The target is an acidic leucine-rich nuclear phosphoprotein 32 family member from Bilateria. Its binding site spreads from a set of strands onto neighbouring loops, where exposed phenylalanines lie beside a long acidic stretch.

Target sequence: MDMKKRITLELRNRSPIVELVVDNSRSADGEVEGLTDEFTELEFLSVVNVGLSSLAKLPSLPKLRKLELSDNNLSGSLETLAQKCPNLTYLNLSGNKIKELSTLEALQNLKSLQSLDLFNCEITSLEDYRESVFELLPQVTYLDGFDQEDNEAPDSEADDEGDDDDDDEDN

The starting design is a helical minibinder of 68 residues: QQAEEYMRLAKFIVRRAREILGEEGQKNLREALYMARKTKPTREEREAYVRERMRELLGENGEEELNQ

Predicted structure:
């Protein structure tokens, strides 16, 4: 199904849309199409395997916290994310064309970003890949599901719920 | 204190994989666990998967090693 058509069907409900999944649809131009500033309450967006090559047409999504972009053709120009999705906490770019550490510099401006997935991108083959990414993006706690101490990320979105912050433990 | 048994298990085998298989083996194990998390619908299935990986890495004594 065409991405624009699928999104248009979601708009017909006229309810606040908090989550939108358009995975395995087809982007005609490799751009995000049919998504507008009307999605002001969107907190989760999944655009997996739709043939994206650019984020230039991404609208402002001020409440977006989680973005799934895996299995597309994105290779750079990630500056749009900090401009349009400033409160993003989780970003999945797995299976894209990200090759160089310098491409990730744009993500430094995502001050709330806690979790970043780059699995199956060429960049994961860099020598000292994990150390380099954590140094470049000190705000990121989980890279490809694990932190710097080999702890796996929680199942739910890591936020201020405090599952890791129950502070009843000392030795 | 809400540390989950699964997370302790996953950390343990990732660290042991580095010692036994080196950095490349550790990387491969992390990637396998990442994929299991994306593809296994329940925590029980993910835990079973990780315990099988532990048996492959450490043999029949993996459980004893984990609890040291």
């Amino acid at each position: 199904m065409d991405m624009k058509k699928r999104i248009t069907l979601e708009l017909r409900n006229r309810s606040p849309i908090v989550e939108l999944v358009v995975d395995n649809s087809r982007s005609a131009d490799g751009e995000v199409e049919g998504l507008t500033d009307e999605f002001t309450e969107l907190e989760f967006l999944s655009v997996v395997n739709v043939g994206l090559s650019s984020l230039a047409k991404l609208p402002s999504l001020p409440k977006l916290r989680k973005l799934e972009l895996s299995d597309n053709n994105l290779s750079g120009s990630l500056e749009t994310l900090a401009q349009k999705c400033p409160n993003l906490t989780y970003l999945n770019l797995s299976g894209n064309k990200i090759k160089e550490l310098s491409t990730l510099e744009a993500l430094q401006n995502l001050k709330s970003l806690q979790s970043l997935d780059l699995f199956n991108c060429e960049i994961t083959s860099l020598e000292d890949y994990r150390e380099s990414v954590f140094e470049l993006l000190p705000q990121v706690t989980y890279l490809d599901g694990f932190d710097q101490e080999d702890n796996e990320a929680p199942d739910s979105e890591a936020d201020d719920e405090g599952d890791d912050d129950d502070d009843d433990e000392d030795n | 204190q809400q540390a989950e048994e699964y997370m302790r298990l996953a950390k343990f085998i990732v660290r042991r994989a580095r010692e036994i298989l080196g950095e490349e083996g550790q990387k491969n194990l992390r990637e396998a666990l990442y994929m299991a998390r994306k593809t296994k619908p329940t925590r029980e299935e993910r835990e079973a998967y990780v315990r099988e990986r532990m048996r492959e890495l450490l043999g029949e004594n993996g459980e004893e090693e984990l609890n040291q």

All structures and binding outcomes here are computed by a model, and none has been measured in an experiment. Each trial alters the current lead, which at first is the starting design.

What happens with Q26H/E31H/R43N?

Prediction: The variant is far less likely to bind, by the model, and cannot be placed reliably. In the binder's second helix, Gln26 grazed target Asp150 and Glu31 rested on target Phe119, while Arg43 in the third helix formed a salt bridge with target Asp155. Neutral asparagine cannot replace that charge pairing, though either histidine may also contribute.

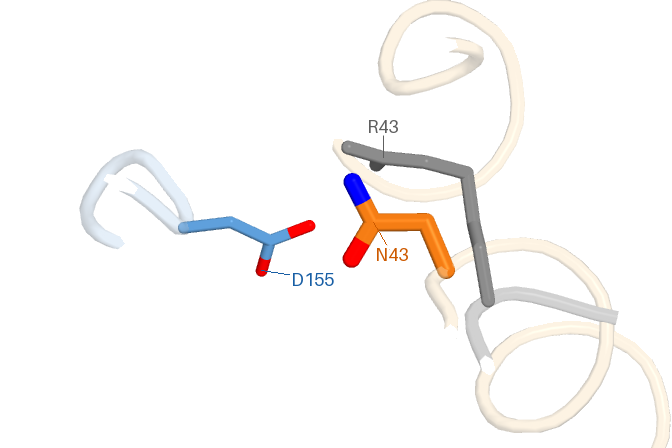
R43N near target Asp155, overlaid on the earlier pose, with the old side chain gray, the new one orange and target residues blue. Throughout, dashed lines are the polar contacts of just the one model drawn; the description keeps to bonds found in a majority of the models.

How does Q1D/Y6F/R37Y/R43V fare?

Prediction: By the model, binding is much less likely, with no dependable pose. Binder Gln1 made a backbone hydrogen bond with target Asp166, and Tyr6 a hydrogen bond with target Glu152. Binder Arg37 paired with target Glu152 and Asp155, and Arg43 with the latter. Removing two positive charges while adding a negative one probably suits this acidic surface poorly.

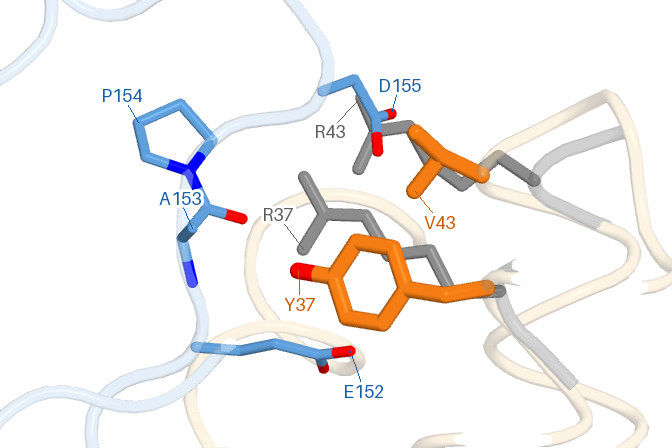
R37Y/R43V overlaid on the earlier pose, beside target Glu152 through Asp155.

What follows from Y6F/F12Q/L21G, all in the first helix?

Prediction: This design is far less likely to bind, and the model leaves its position uncertain. Phenylalanine lacks the hydroxyl of binder Tyr6, which hydrogen bonded to target Glu152. Binder Phe12 and Leu21 had no lasting target contacts to lose, although a flexible glycine could weaken their helix.

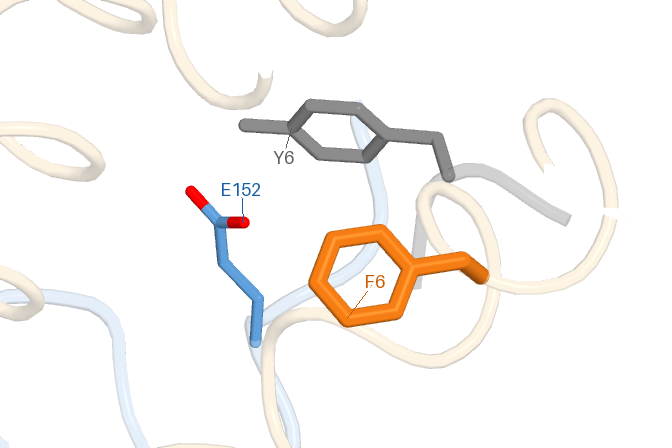
Y6F beside target Glu152, overlaid on the earlier pose.

What does K11G/E31I/R43E do?

Prediction: It makes binding far less likely in the model, and no trustworthy pose emerges. Glycine removes the side chain of binder Lys11, which lay against target Asp150 and Asn151 and hydrogen bonded to the latter. R43E puts an acid where the binder paired with target Asp155, plausibly causing repulsion. The effect of E31I, beside target Phe119, cannot be separated out.

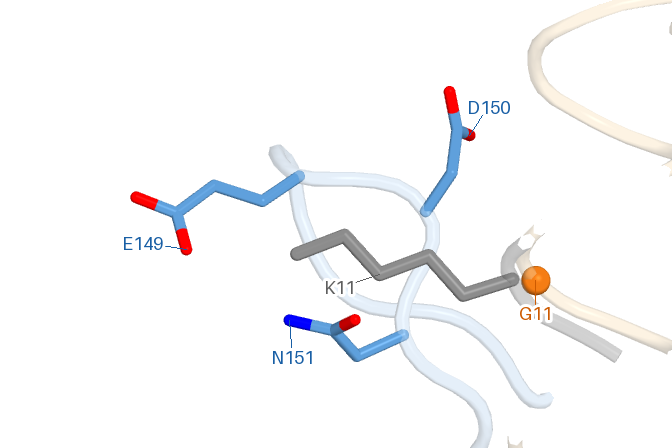
K11G with target Glu149, Asp150 and Asn151.

And what of A10V/L21E/Q26R/A32E?

Prediction: The variant is more likely to bind, by the model, and becomes the current lead with all four substitutions. Binder Ala10 only brushed target Glu152, whereas the larger valine sits against both Glu152 and Phe146. Binder Arg26 turns a glancing contact with target Asp150 into a salt bridge. Neither binder position 21 nor 32 steadily touches the target, before or after.

Better filling and charge pairing may outweigh the packing lost elsewhere, between binder Tyr6, Lys11 and Val14 and target Glu152, Asp150 and Phe146, respectively. No single substitution can take the credit.

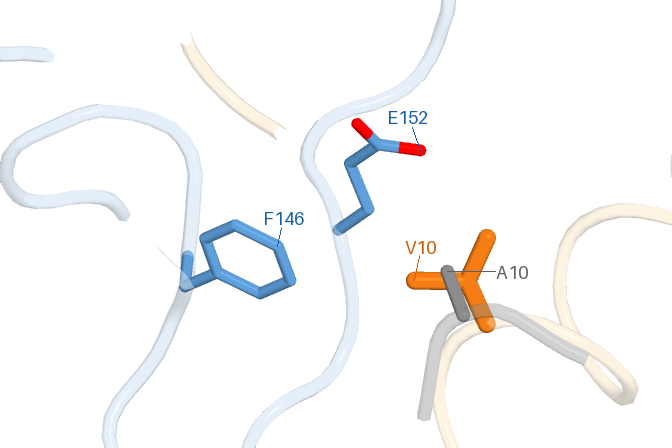
A10V with target Phe146 and Glu152.

How does this lead respond to K11R/R26L/R37V?

Prediction: It becomes much less likely to bind, by the model, and has no reliable placement. Leucine cannot keep binder Arg26's salt bridge with target Asp150. Valine lacks the charge and reach with which binder Arg37 engaged target Glu152 and the backbone of Ala153 and Pro154. These losses may matter more than K11R, which preserves the charge beside target Asn151.

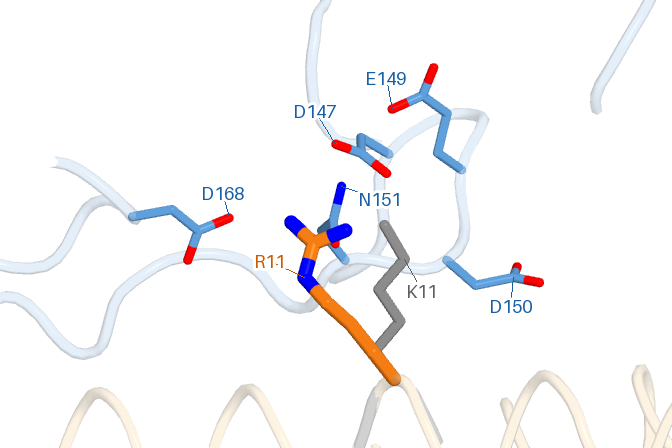
K11R overlaid on the earlier pose, with target residues including Glu149, Asp150 and Asn151.

Where does E4K/V10M/R30P/R43D take the design?

Prediction: Binding is far less likely, by the model, and the pose is unresolved. Binder Arg30 lay against target Phe146 and paired with Asp150, despite the like charge of target Arg130 nearby. Proline gives up that pairing and may distort the second helix. On the binder, Val10 also grows at a packed spot, Arg43 turns acidic near target Asp159, and Glu4 had no steady contact.

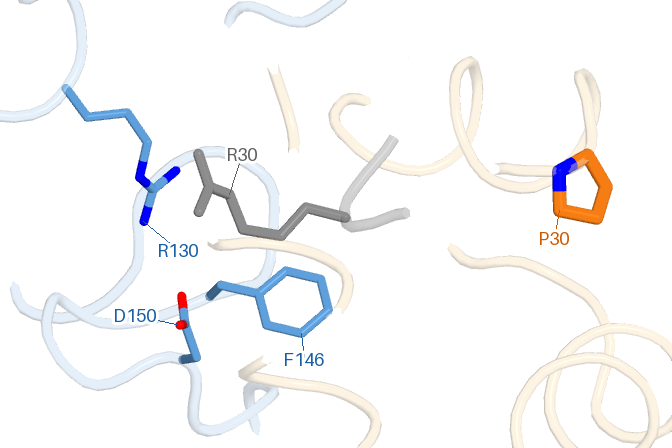
R30P overlaid on the earlier pose, with target Arg130, Phe146 and Asp150.

What comes of R30V/E31S/Y34E/R37F, along the second helix?

Prediction: The model finds this variant far less likely to bind and cannot settle its position. Binder Tyr34 hydrogen bonded to target Ser94 and Asp117 while nestling against Asp117, Phe119 and Asp144. Glutamate would bring a negative charge between those acids without a ring to pack. Two salt-bridging arginines and Glu31 leave the binder too, so the cause may be shared.

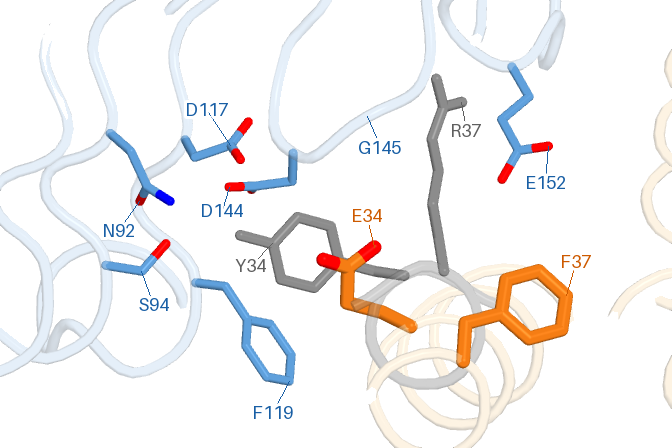
Y34E/R37F overlaid on the earlier pose, with target residues including Ser94, Asp117, Phe119, Asp144 and Glu152.

What is the effect of A3V/K11P/R26N/E31L?

Prediction: The design is much less likely to bind, by the model. Binder Pro11 only skims target Asp150 and Asn151, without lysine's hydrogen bond, and Asn26 loses the salt bridge to Asp150. Binder Leu31 still rests on target Phe119, while Val3 loses a faint contact with target Asp159.

Elsewhere, binder Lys38 lets go of target Tyr90 and Asp117. A new salt bridge from binder Arg18 to target Asp150, and packing of binder Arg37 against target Glu152, apparently do not compensate.

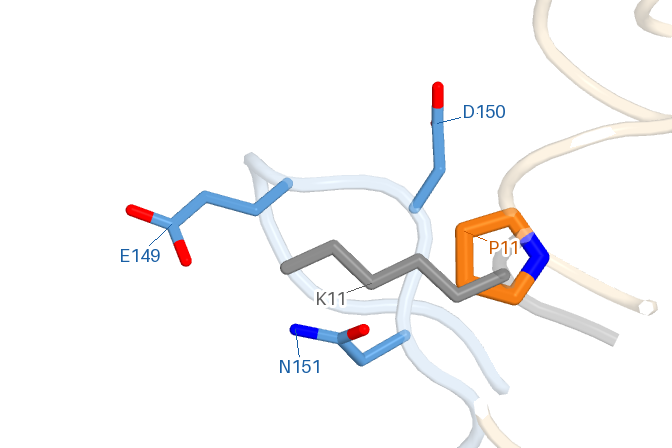
K11P with target Glu149, Asp150 and Asn151.

How about Y6V/K11E/E31Q/R46K?

Prediction: By the model, this one is far less likely to bind, with no convincing pose. Binder Lys11 hydrogen bonded to target Asn151, which is flanked by acids that could repel glutamate. R46K keeps the charge that paired with target Asp155 but shortens its reach. The binder's light Tyr6 contact with target Glu152 and its Glu31 packing against target Phe119 may also be affected.

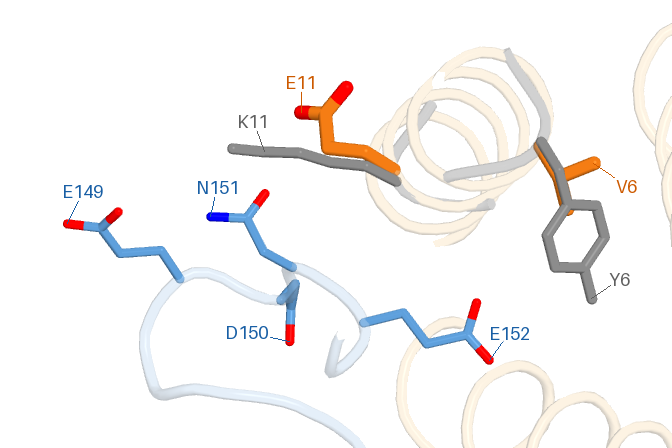
K11E/Y6V with target Glu149 through Glu152.

What changes with E4M/K11V/E31A/K38E?

Prediction: Modelled binding becomes far less likely, and the placement is doubtful. Binder Lys38 hydrogen bonded to target Tyr90 and formed a salt bridge with Asp117, so reversing its charge probably sets acid against acid. Binder Val11 has no polar side chain for target Asn151, and Ala31 offers target Phe119 less surface. Binder Glu4 had no regular partner on the target.

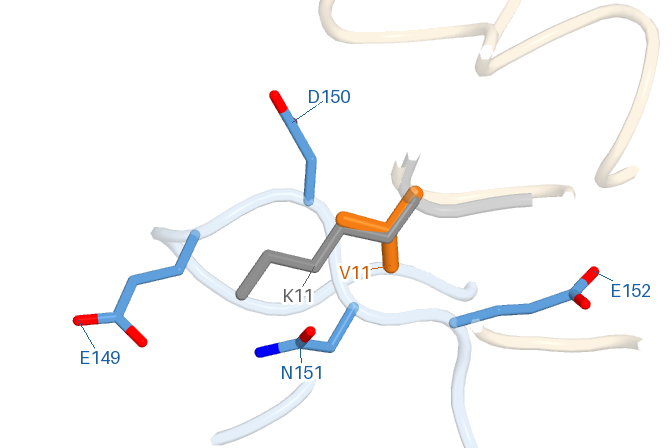
K11V overlaid on the earlier pose, beside target Glu149 through Glu152.

How does Y6M/E31L/R37V/R43Q compare with the current lead?

Prediction: It is much less likely to bind, by the model, and sits differently on the target. Binder Val37 retains none of arginine's contacts with target Glu152 through Asp155. Binder Met6 and Gln43 lose what were only faint contacts, and Leu31 meets target Phe146 instead of Phe119. Losing the hold on the acidic loop may permit the shift.

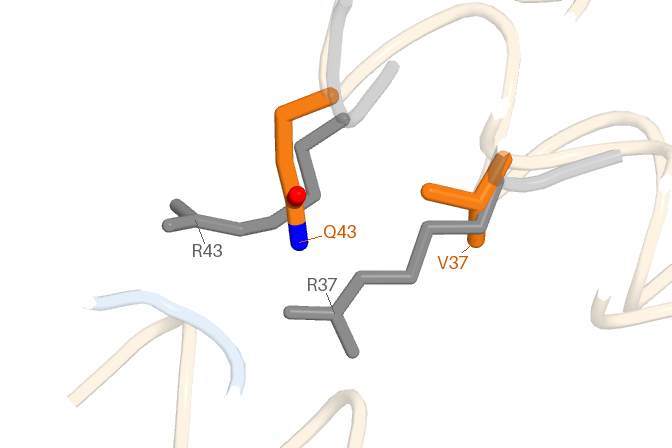
R37V/R43Q with the old binder overlaid on the new pose and no target residue close enough to draw.

What happens with Y6K/R15Q/K40L?

Prediction: By the model, the variant is more likely to bind, and all three substitutions pass into the current lead. Where binder Tyr6 hardly reached target Glu152, lysine forms a salt bridge, and binder Arg37 now also presses against that glutamate. Binder Gln15 grazes target Glu149 and Asp150, where the previous lead's arginine had no steady contact. Binder loop position 40 still has no lasting contact.

The binder loses net positive charge here, which suggests that placement of charge matters more than its total, though Y6K is not tested alone.

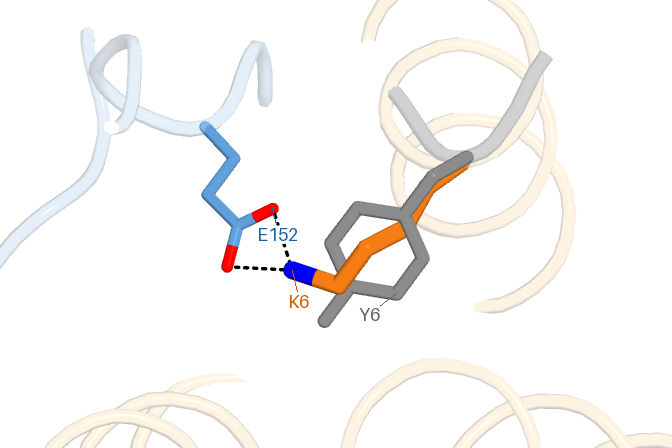
Y6K with target Glu152.

What does V10A/K11R/K38E do to this lead?

Prediction: It leaves the design far less likely to bind, by the model, and without a secure pose. Alanine trims the binder side chain that fitted against target Phe146 and Glu152. K38E again reverses the charge facing target Asp117, and binder Arg11 may fit target Asp150 and Asn151 differently from lysine. Any of these could contribute.

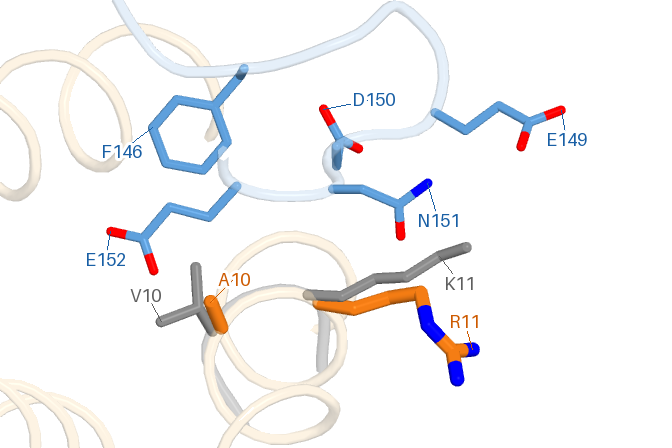
K11R/V10A overlaid on the earlier pose, with target Phe146 and Glu149 through Glu152.

And L33W/R37Q/K38R/R46E?

Prediction: Binding is much less likely, and the model offers no firm placement. Tryptophan could crowd the spot where binder Leu33 met target Phe146, and arginine may not reproduce binder Lys38's fit with target Tyr90 and Asp117. R37Q removes the charge paired with target Glu152 and Asp155, while R46E reverses the one paired with target Asp155 and Asp159.

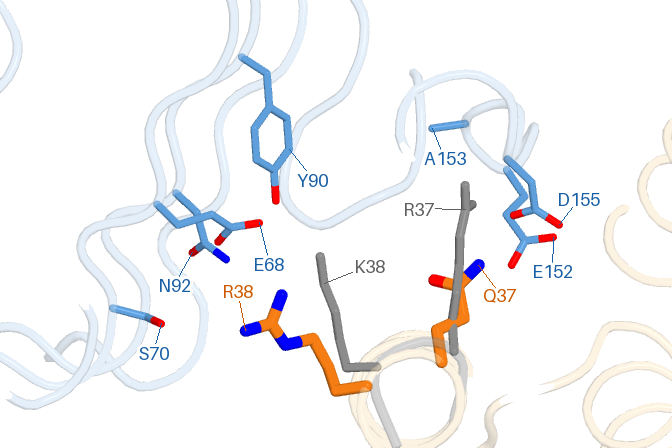
R37Q/K38R overlaid on the earlier pose, with target residues including Tyr90, Glu152 and Asp155.

What results from K11T/K27N/R37Y/R43N?

Prediction: The variant is far less likely to bind, by the model, and adopts another pose. Binder Thr11 hydrogen bonds to target Asn120 instead of Asn151. Binder Tyr37 finds no steady partner, and Asn43 merely brushes target Ser125, where arginine had bridged Asp155 and Asp160. Binder position 27 still lacks a lasting contact. Neutral side chains seem unable to hold the acidic stretch as before.

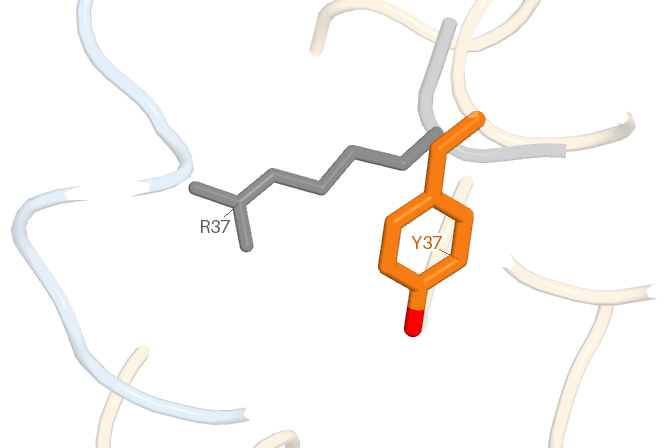
R37Y with the old binder overlaid on the new pose and no target residue near enough to show.

How does R26N/K27P/Y34F/M35Q turn out?

Prediction: By the model, it is far less likely to bind, and its pose is uncertain. Binder Phe34 keeps a ring but lacks the hydroxyl for hydrogen bonds to target Ser94 and Asp117. Binder Asn26 cannot form a salt bridge with target Asp150, and Gln35 is more polar than the methionine that lay on target Phe119. Binder Lys27 had no steady contact, but proline there could disrupt the helix.

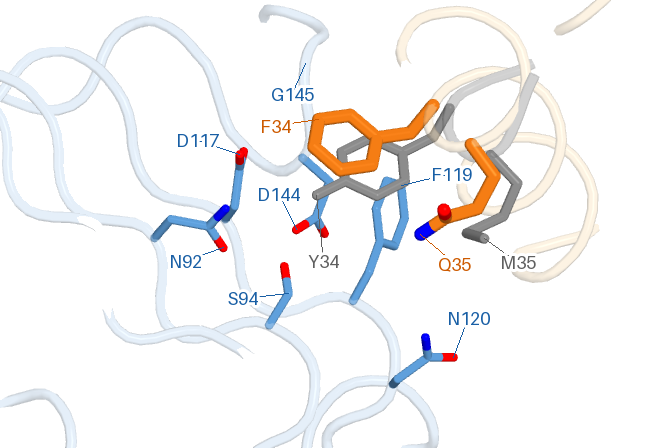
Y34F/M35Q with target residues including Ser94, Asp117, Phe119 and Asp144.

The best design overall carries Y6K/A10V/R15Q/L21E/Q26R/A32E/K40L. By the model, it is far more likely to bind than the starting design, and its interface is predicted with confidence.

Final sequence: QQAEEKMRLVKFIVQRAREIEGEEGRKNLREELYMARKTLPTREEREAYVRERMRELLGENGEEELNQ

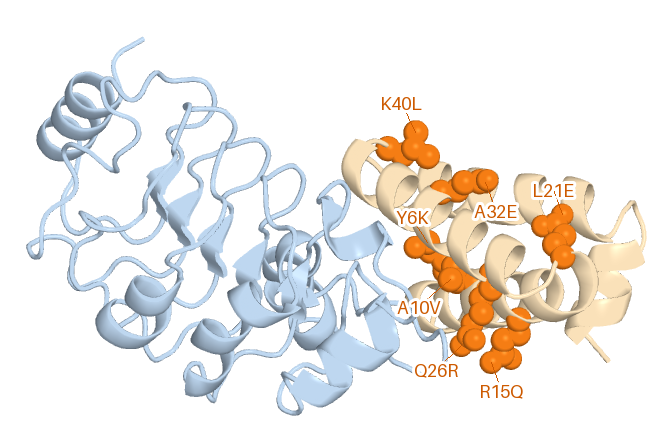
The whole final complex, with the target pale blue, the binder pale orange and side chains that differ from the start as orange spheres.

The predictions favor positive side chains placed directly against the target's acids. Binder Lys6 and Arg37 meet target Glu152, and binder Arg26 and Arg30 meet target Asp150. Binder Arg37, Arg43 and Arg46 surround target Asp155, with the last two also reaching Asp160 and Asp159, respectively. Hydrogen bond donors complete the pattern: binder Lys11 for target Asn151, Arg37 for the target's loop backbone, Tyr34 for target Ser94 and Asp117, and Lys38 for target Tyr90, alongside its salt bridge to Asp117.

They also favor covering the target's two phenylalanines, Phe146 with the binder's modestly sized Val10 and Leu33 plus Arg30, and Phe119 with the binder's Glu31, Tyr34 and Met35. Because substitutions always come in groups, each position's preference remains an inference. With that caution, the predictions argue against neutralizing or reversing the paired charges, removing the ring or hydroxyl of binder Tyr34, and putting proline or glycine within the binder's helices.